# Tuning a minibinder against a Peptoclostridium rubrerythrin protein

The target is a rubrerythrin diiron-binding domain-containing protein from Peptoclostridium.

Target sequence: MNLYEWLQTAIGNEEGAAEVYERIAQKSAPDIASIARVFKAEELSHAERISVIVNGIKESDLALSTDMPNEAAIKTKNERLSDDELNFMNRKELFLFALKGEKESIELYSELEKLFGKGSKERELFGKLAAEEKNHMFFVLQQLHEL

Starting binder: MYYEILYFAKKFKGKSVKGLEKNNKSFNKAADKLTELTFANEDDEELTDEQVKALKEYMKKGKKLFKVLKKAAKKYGDKDDKAIIKRVKKDHFK

Here is the predicted structure of the unmutated complex.
């Protein structure tokens, strides 16, 4: 896949993650629901910020072939779950799905970070995105432990 | 509480408070260990015993760091920071 396709994959994954956190919120007590909706908003913000970066990168750079670790796993997670699929998932299943998604996002952003020069806006963005997804992962682990 | 720990740890990084640097390093070390073990676990359906142990240590170090961050917020925090601490204390001691 080229860089453009990886960045579009990242945007789609963030939008999908936002929907998962909304369903977690709907099935959770108010304090957990509030945190899940904060995470939903952060995922949507990530998608918007990546879109802005895409618009600022030269087309020739976007067209460059880009190898990613775990490419097959990341590609299989590009597709969003349907409303029906999400509706049938219980809280444990939703949190397990969120955990898997967070691990994949952390890997993708860590690799994207490496593609850009030290001190660049892009490198700083992807480093920050990876850190924010780790915070989501830690919350999800806490919830899974308490189930 | 853990979301607020991350917020305050970033906000007060480098401020002069007894134990802040030491507790922040311990917390980050626990976070890194938990991350490592979570990525080593290929079975997404179950947490390993090692992950659960690392998660408990992460939570323990988080509580210790939060006590120091409360001191930092009293010394350097604005009105909103102090309100957040009062809310977190009420919620976790019910």
């Amino acid at each position: 896949m080229n860089l453009y396709e990886w960045l579009q994959t990242a945007i789609g994954n963030e939008e999908g993650a936002a929907e998962v956190y909304e369903r977690i919120a709907q099935k959770s007590a108010p304090d957990i629901a509030s945190i899940a909706r904060v995470f939903k908003a952060e995922e949507l913000s990530h998608a918007e910020r990546i879109s802005v970066i895409v618009n600022g990168i030269k087309e020739s750079d976007l067209a460059l072939s880009t190898d990613m670790p775990n490419e097959a796993a990341i590609k299989t997670k590009n597709e969003r779950l349907s409303d029906d699929e999400l509706n049938f998932m219980n809280r444990k299943e939703l949190f397990l799905f969120a955990l898997k998604g967070e691990k994949e996002s952390i890997e993708l952003y860590s690799e994207l970070e490496k593609l850009f020069g030290k001190g660049s806006k892009e490198r700083e963005l992807f480093g920050k995105l990876a850190a924010e997804e780790k915070n989501h992962m830690f919350f999800v682990l806490q919830q899974l432990h308490e189930l | 509480m853990y979301y607020e720990i991350l917020y305050f740890a970033k906000k007060f990084k480098g401020k002069s408070v007894k134990g802040l640097e030491k507790n922040n390093k311990s917390f980050n070390k626990a976070a890194d260990k938990l991350t490592e073990l979570t990525f080593a676990n290929e079975d997404d359906e179950e947490l390993t015993d090692e992950q659960v142990k690392a998660l408990k240590e992460y939570m323990k170090k988080g509580k210790k760091l939060f006590k120091v961050l409360k001191k930092a917020a009293k010394k350097y925090g604005d009105k909103d920071d102090k309100a957040i601490i009062k809310r977190v204390k009420k919620d976790h001691f019910k």

Every structure and every change in binding described here is a computed prediction, not a measurement.

## 1. What does L6M+E45D do to the starting binder?

The binder's L6, on helix 1, rests against the target's N135, while its loop residue E45 grazes the target's K92 and L96. Predicted affinity is about the same, so the starting binder remains the current lead. M6 keeps the N135 contact, D45 still brushes L96, and binder Y3 picks up the target's F39. Both swaps largely preserve the chemistry, which probably explains the tie.

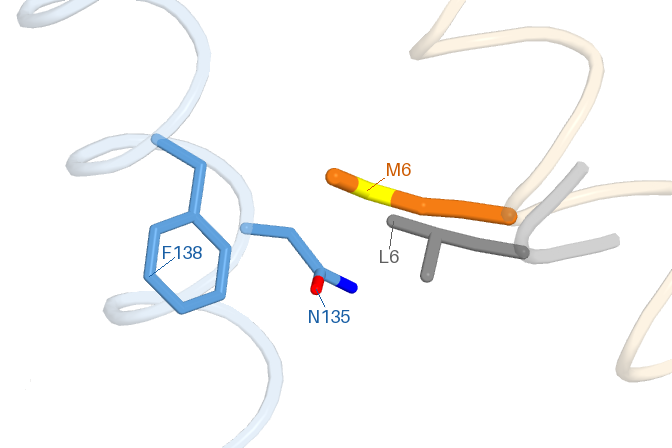
L6M beside the target's N135 and F138, with the old side chain in gray, the new one in orange and target residues in blue. Each close-up shows one of several predicted models, with close polar atoms joined by dashes; only those that persist from model to model count as bonds in the text.

## 2. How does A31L+E45D compare?

A31, on binder helix 2, sits against the target's F138, and E45 lies at the fringe of the site. This design is a poorer predicted binder. L31 still meets F138 and helix 3 gains contact with the target's H145, but binder Y58 loses F138 and T38 loses the target's M137. Since E45D was tolerated in design 1, the likelier cause is leucine crowding a space suited to alanine.

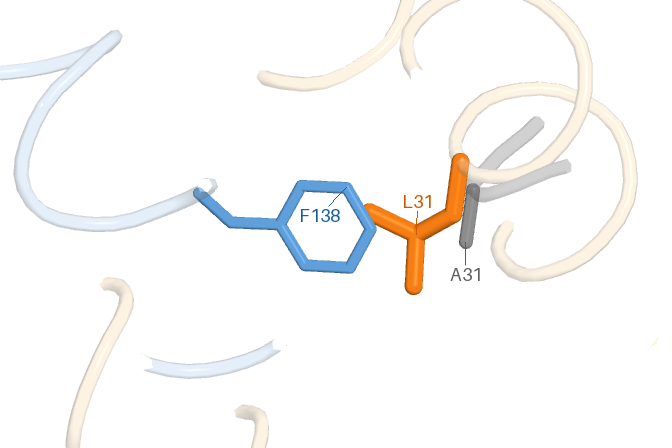
A31L next to the target's F138.

## 3. What comes of L6F+F39M+D44E+L55A?

Binder L6 touches the target's N135, and binder F39, on helix 2, lies across K103, I106, E107 and M137. The loop's D44 meets target K100 and forms a salt bridge with K103, while L55 on helix 3 covers L141, Q142 and H145.

The combination is predicted to weaken binding. F6 keeps N135 and E44 moves its salt bridge to K100, but M39 gives up E107 and M137, and A55 reaches only H145. Thinner packing is a plausible cause, though no single mutation can be blamed.

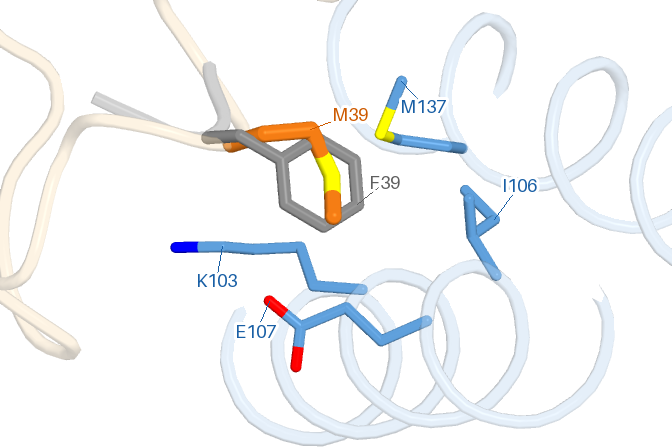
F39M among the target's K103, I106, E107 and M137.

## 4. Where does F12Y+F39L+E46G+K86R land?

Binder F12 and K86 have no lasting target contact, E46 skims the target's K92, and F39 spans target K103, I106, E107 and M137. The calculation sees little difference, and the lead stays.

Like methionine, L39 holds only K103 and I106. Binder D44 also loses its salt bridge, while Y3 gains target F39 and T35 gains target K134. The ring at position 39 may be dispensable, so its loss need not explain design 3.

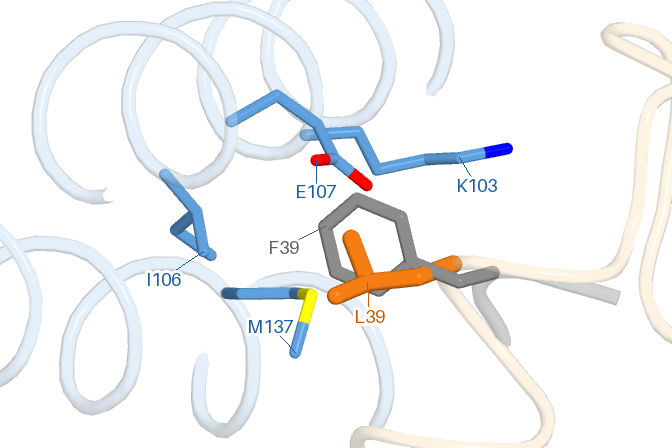
F39L with the target's K103, I106, E107 and M137.

## 5. What happens with Y2L+L6K+K11R+E42D?

On helix 1, Y2 leans on the target's Q142 and L6 on its N135. Binder K11 and E42 make no regular contact. Predicted binding is essentially unchanged, so none of these is kept. L2 only grazes Q142, while K6 donates a hydrogen bond to N135. A polar partner suits asparagine, and that gain may offset the lost packing.

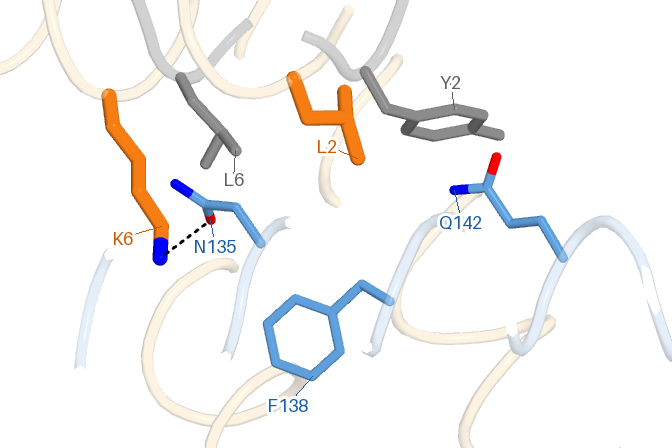
L6K and Y2L near the target's N135, F138 and Q142.

## 6. What is the effect of F39P+L55N?

Binder F39 covers the target's patch around I106 and M137, and L55 covers L141, Q142 and H145. Predicted affinity is far lower, and the model cannot place the binder reliably, leaving no new contacts to read. Proline may disturb helix 2, and asparagine brings a polar amide to a spot beside the target's hydrophobic L141. Either could be responsible.

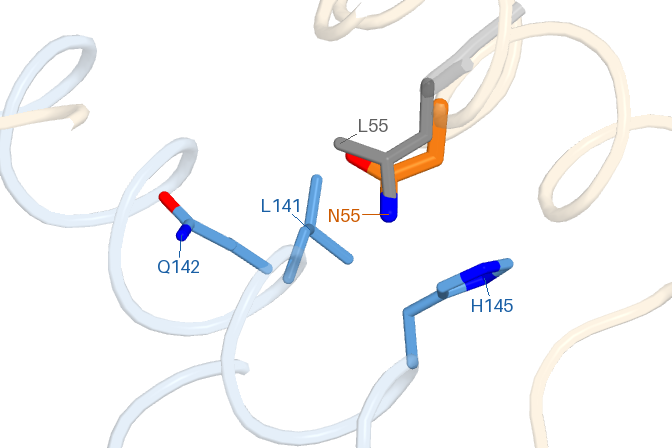
L55N and the target's L141, Q142 and H145.

## 7. How does A31D+T38G fare?

Binder A31 faces the target's F138. Further along helix 2, T38 nestles against target K103, M137 and L141, with a backbone hydrogen bond to K103. The pair is strongly disfavored by the calculation, again without a trustworthy pose. Aspartate would press a charge against an aromatic ring, while glycine removes a side chain and tends to loosen helices. Both may contribute.

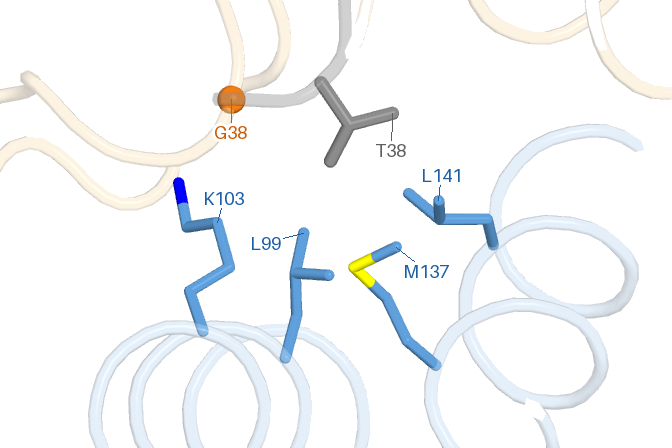
T38G amid the target's L99, K103, M137 and L141.

## 8. What does F8L+H92Y change?

Neither F8 on binder helix 1 nor H92 on helix 4 touches the target consistently. This design is a better predicted binder and becomes the current lead.

Y92 now rests on the target's F139, while L8 stays out of contact. Binder Y2 moves from target Q142 to K134, N135 and F138, as L6 loses N135 and binder F39 loses E107. The new aromatic pairing is an appealing explanation, but F8L could also help by resettling helix 1.

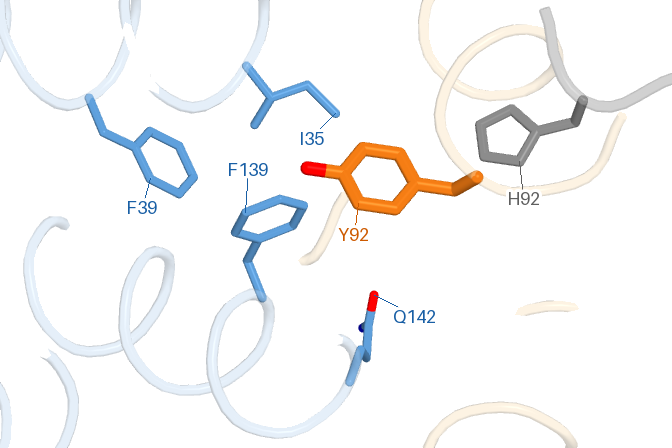
H92Y with the target's I35, F39, F139 and Q142, the old binder overlaid on the new pose.

## 9. What follows from E4Q+S16G+E42P+L65A?

Binder E4 just brushes the target's N135, and S16, E42 and L65 have no steady partner on the target. The calculation favors this set, which joins F8L+H92Y in the current lead.

The mutated residues gain no contacts themselves. Instead, binder M1 makes a backbone hydrogen bond to N135, and D44 meets target L99 and pairs with K103, while L47 loses target L141 and L144. The benefit seems indirect, perhaps with P42 stiffening the loop that carries D44, but the contacts do not settle it.

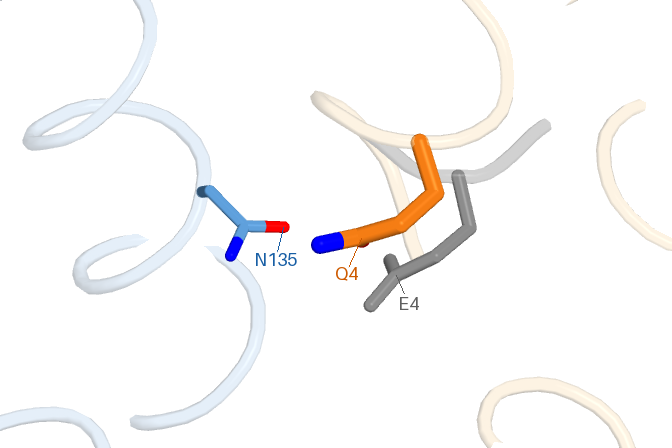
E4Q beside the target's N135.

## 10. What does Y2E+N41V+D44V+E45F bring?

Binder Y2 now lies against the target's K134, N135 and F138, with a backbone hydrogen bond to N135. In the loop, N41 and D44 both hold target K103, D44 also touches L99, and E45 skims K92 and L96.

Predicted affinity is much lower. E2 retains only F138, V44 cannot form the salt bridge, and F45 gains nothing, although V41 keeps the backbone bond to K103. Binder Y3 loses its hydrogen bond to N135, and Y92 leaves target F139. The cost probably reflects several loosened patches.

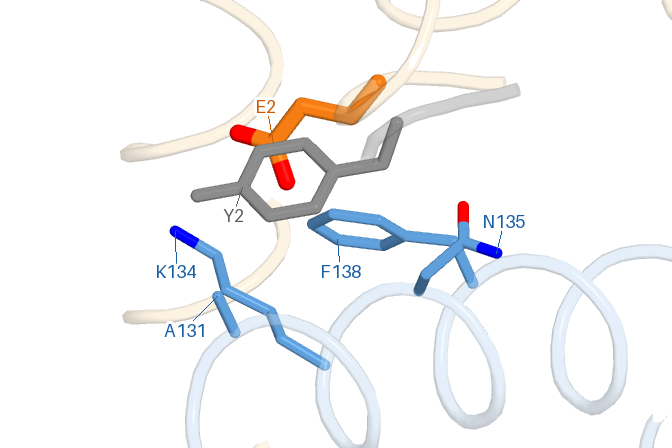
Y2E with the target's A131, K134, N135 and F138.

## 11. How does helix 2 respond to T35Q+T38W?

Binder T35 touches the target's M137, while T38 sits against K103 and L141 and bonds to K103 through its backbone. The result is a far poorer predicted binder.

Q35 keeps M137, adds F138 and hydrogen bonds to K134. W38 reaches L99 but loses K103, and binder N41 and D44 let go of that lysine too. The bulky tryptophan probably pushes the neighboring loop out of place, though it is not tested alone.

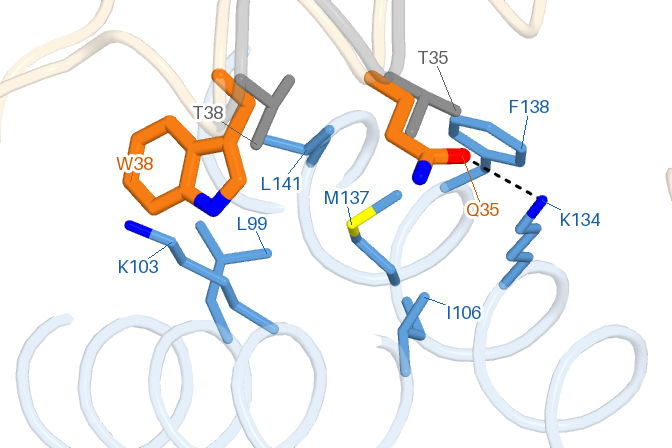
T38W and T35Q against the target's L99, K103, I106, K134, M137, F138 and L141.

## 12. What happens under A31F+L34T+D91I+Y92F?

On helix 2, A31 and L34 share the target's F138, and L34 also meets L141. On helix 4, D91 touches target I35, and Y92 touches F139 and Q142. These mutations are predicted to weaken binding sharply.

I91 and F92 keep their partners, and binder K90 gains a salt bridge to target D31. However, T34 loses L141, and F31 extends to target K134 while binder Y2 loses K134 and N135. As with leucine, a larger residue at 31 may displace its neighbors.

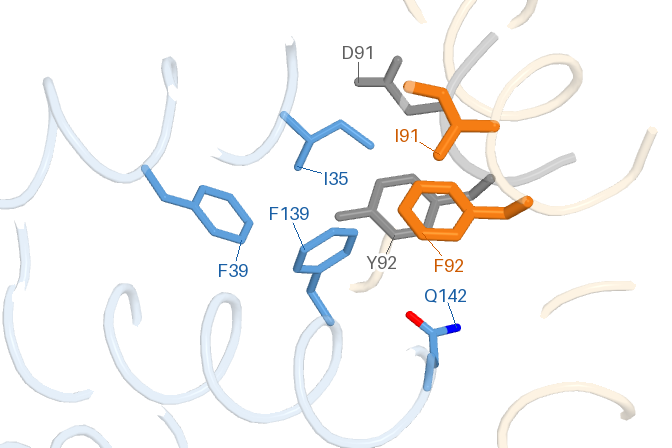
Y92F and D91I near the target's I35, F39, F139 and Q142.

## 13. Where does M1H+Q4H+T35D+E45D lead?

Binder M1 has a backbone hydrogen bond to the target's N135, which Q4 grazes. T35 rests on target M137, and E45 remains peripheral. The calculation heavily disfavors this design.

D35 trades M137 for F138 and a salt bridge with K134. Meanwhile, H1 and binder Y3 lack the hydrogen bonds to N135, H4 drifts clear, and D44 loses target L99. The new charge pair apparently cannot make up for a looser N-terminus, or for placing a charge near hydrophobic residues.

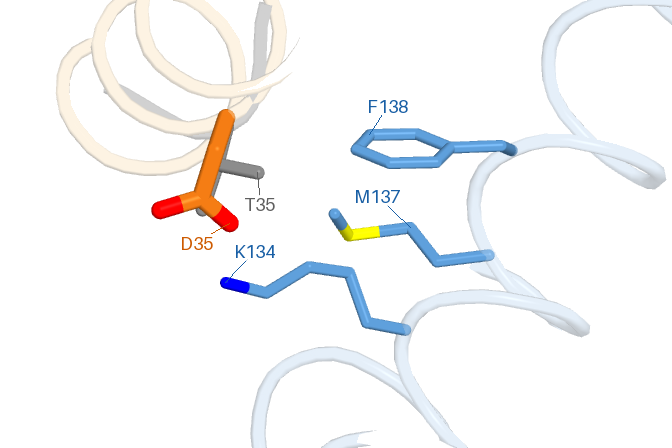
T35D beside the target's K134, M137 and F138.

## 14. What does D44Q+L47I do in the loop?

Binder D44 touches the target's L99 and forms the salt bridge with K103, while L47 leans on H145. Predicted affinity hardly moves, and the lead is retained. Q44 keeps L99 without the salt bridge, and I47 adds target L144. As design 4 also suggests, this charge pair may be optional, although the extra packing could mask its loss.

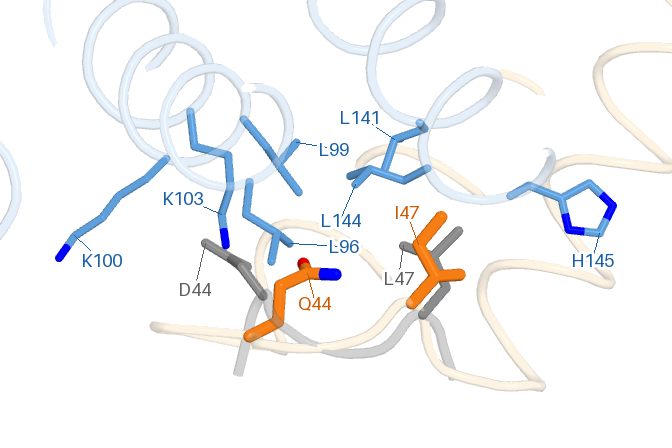
D44Q and L47I along the target's L96, L99, K100, K103, L141, L144 and H145.

## 15. How does M1T+T38F turn out?

Binder M1 and T38 make backbone hydrogen bonds to the target's N135 and K103, respectively, and T38 also fits against K103 and L141. Predicted affinity falls steeply.

Both bonds survive, and F38 adds target L99 while binder D44 loses it. The contacts alone hardly explain so large a drop. Alongside the glycine and tryptophan designs, it hints that position 38 needs a compact side chain, but M1T may share the blame.

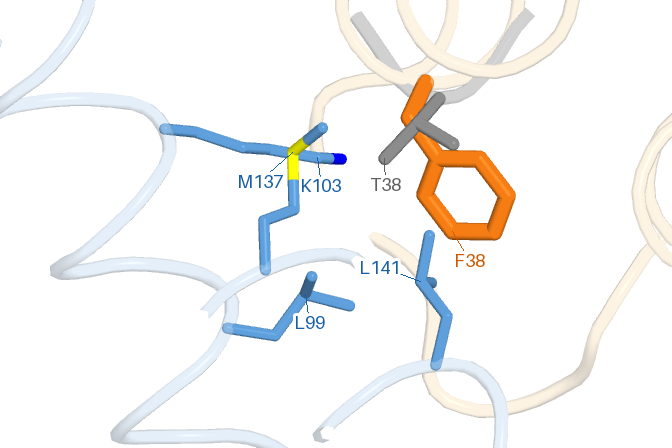
T38F among the target's L99, K103, M137 and L141.

## 16. What about L55F+Y58R on helix 3?

Binder L55 spans the target's L141, Q142 and H145, and Y58 lies on F138. This pair is predicted to weaken binding greatly.

F55 loses L141, and R58 still touches F138 but replaces an aromatic ring with a charge. Binder M1 and Y2 also lose their hold on target N135. Alanine, asparagine and phenylalanine at 55 all appear in disfavored designs, suggesting that leucine's shape fits here, though each comes with other mutations.

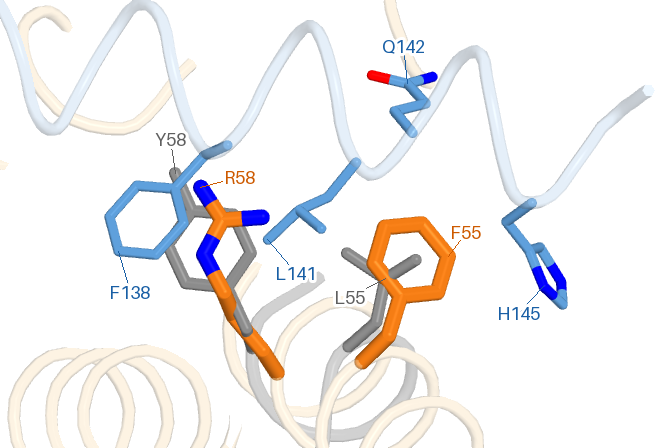
L55F and Y58R facing the target's F138, L141, Q142 and H145.

## 17. Does G16D+F66Y make a difference?

G16 in a binder loop and F66 on helix 3 have no persistent target contact. The calculation rates the design about level with the current lead, which stays. D16 and Y66 are likewise out of contact, presumably why the swaps matter so little.

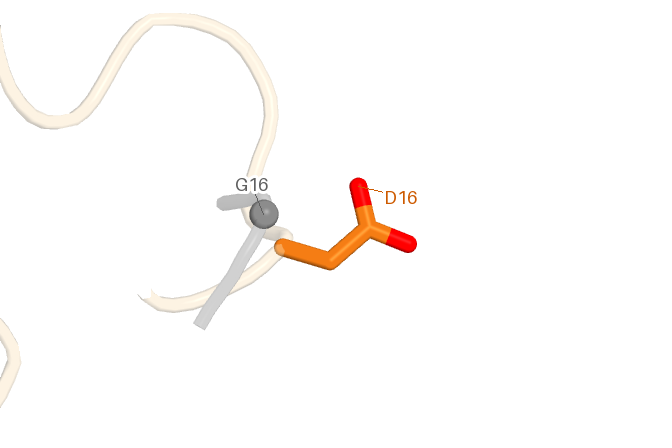
G16D, with no target residue near enough to draw.

## 18. What results from M1S+D32E?

Binder M1 bonds to the target's N135 through its backbone, and D32 on helix 2 lightly touches K134. Predicted affinity is lower.

S1 only grazes N135, and E32 loses touch with the target. Binder Y3 also leaves N135, and Y92 leaves target F139. Methionine may help seat the N-terminus, since histidine, threonine and serine all occur in poorer designs, but none is tested by itself.

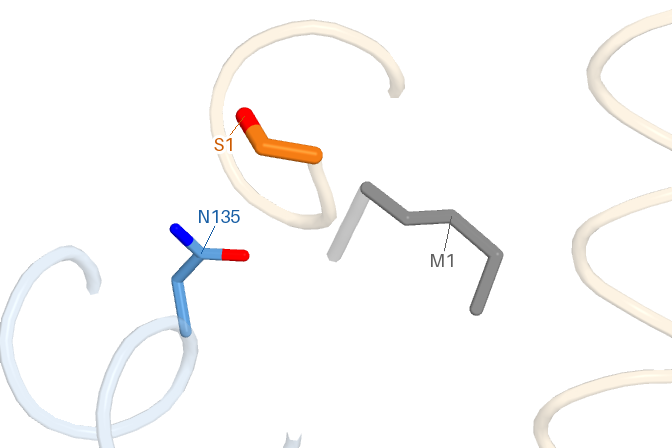
M1S next to the target's N135.

## What this target wants

The best predicted binder is design 9, which carries E4Q+F8L+S16G+E42P+L65A+H92Y relative to the start.

Final binder: MYYQILYLAKKFKGKGVKGLEKNNKSFNKAADKLTELTFANPDDEELTDEQVKALKEYMKKGKKAFKVLKKAAKKYGDKDDKAIIKRVKKDYFK

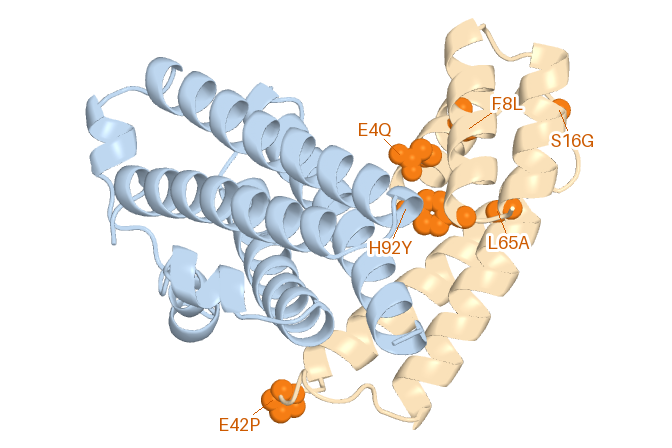
The final complex, with the target in pale blue, the binder in pale orange and side chains that differ from the start as orange spheres.

The predictions favor close, well-sized packing around the target's M137, F138 and L141. On the binder, that means a small A31, compact threonines at 35 and 38, leucines at 34 and 55, and an aromatic Y58. Position 39 appears to accept phenylalanine or leucine against target K103 and I106.

Around this core, the favored design uses M1, Y2 and Y3 for backbone hydrogen bonds to the target's N135, and T38 and N41 for those to K103. An aromatic residue at 92 reaches target F139. The D44 salt bridge seems negotiable, and position 6 tolerates methionine or lysine in the starting binder.

The calculations argue against bulk at 31 or 38, proline or glycine in the contacting part of helix 2, new charges against target F138, and changes that pull the N-terminus off N135. Mutations away from the interface can still accompany a predicted gain. Because every design changes several residues, these preferences are inferences from combinations.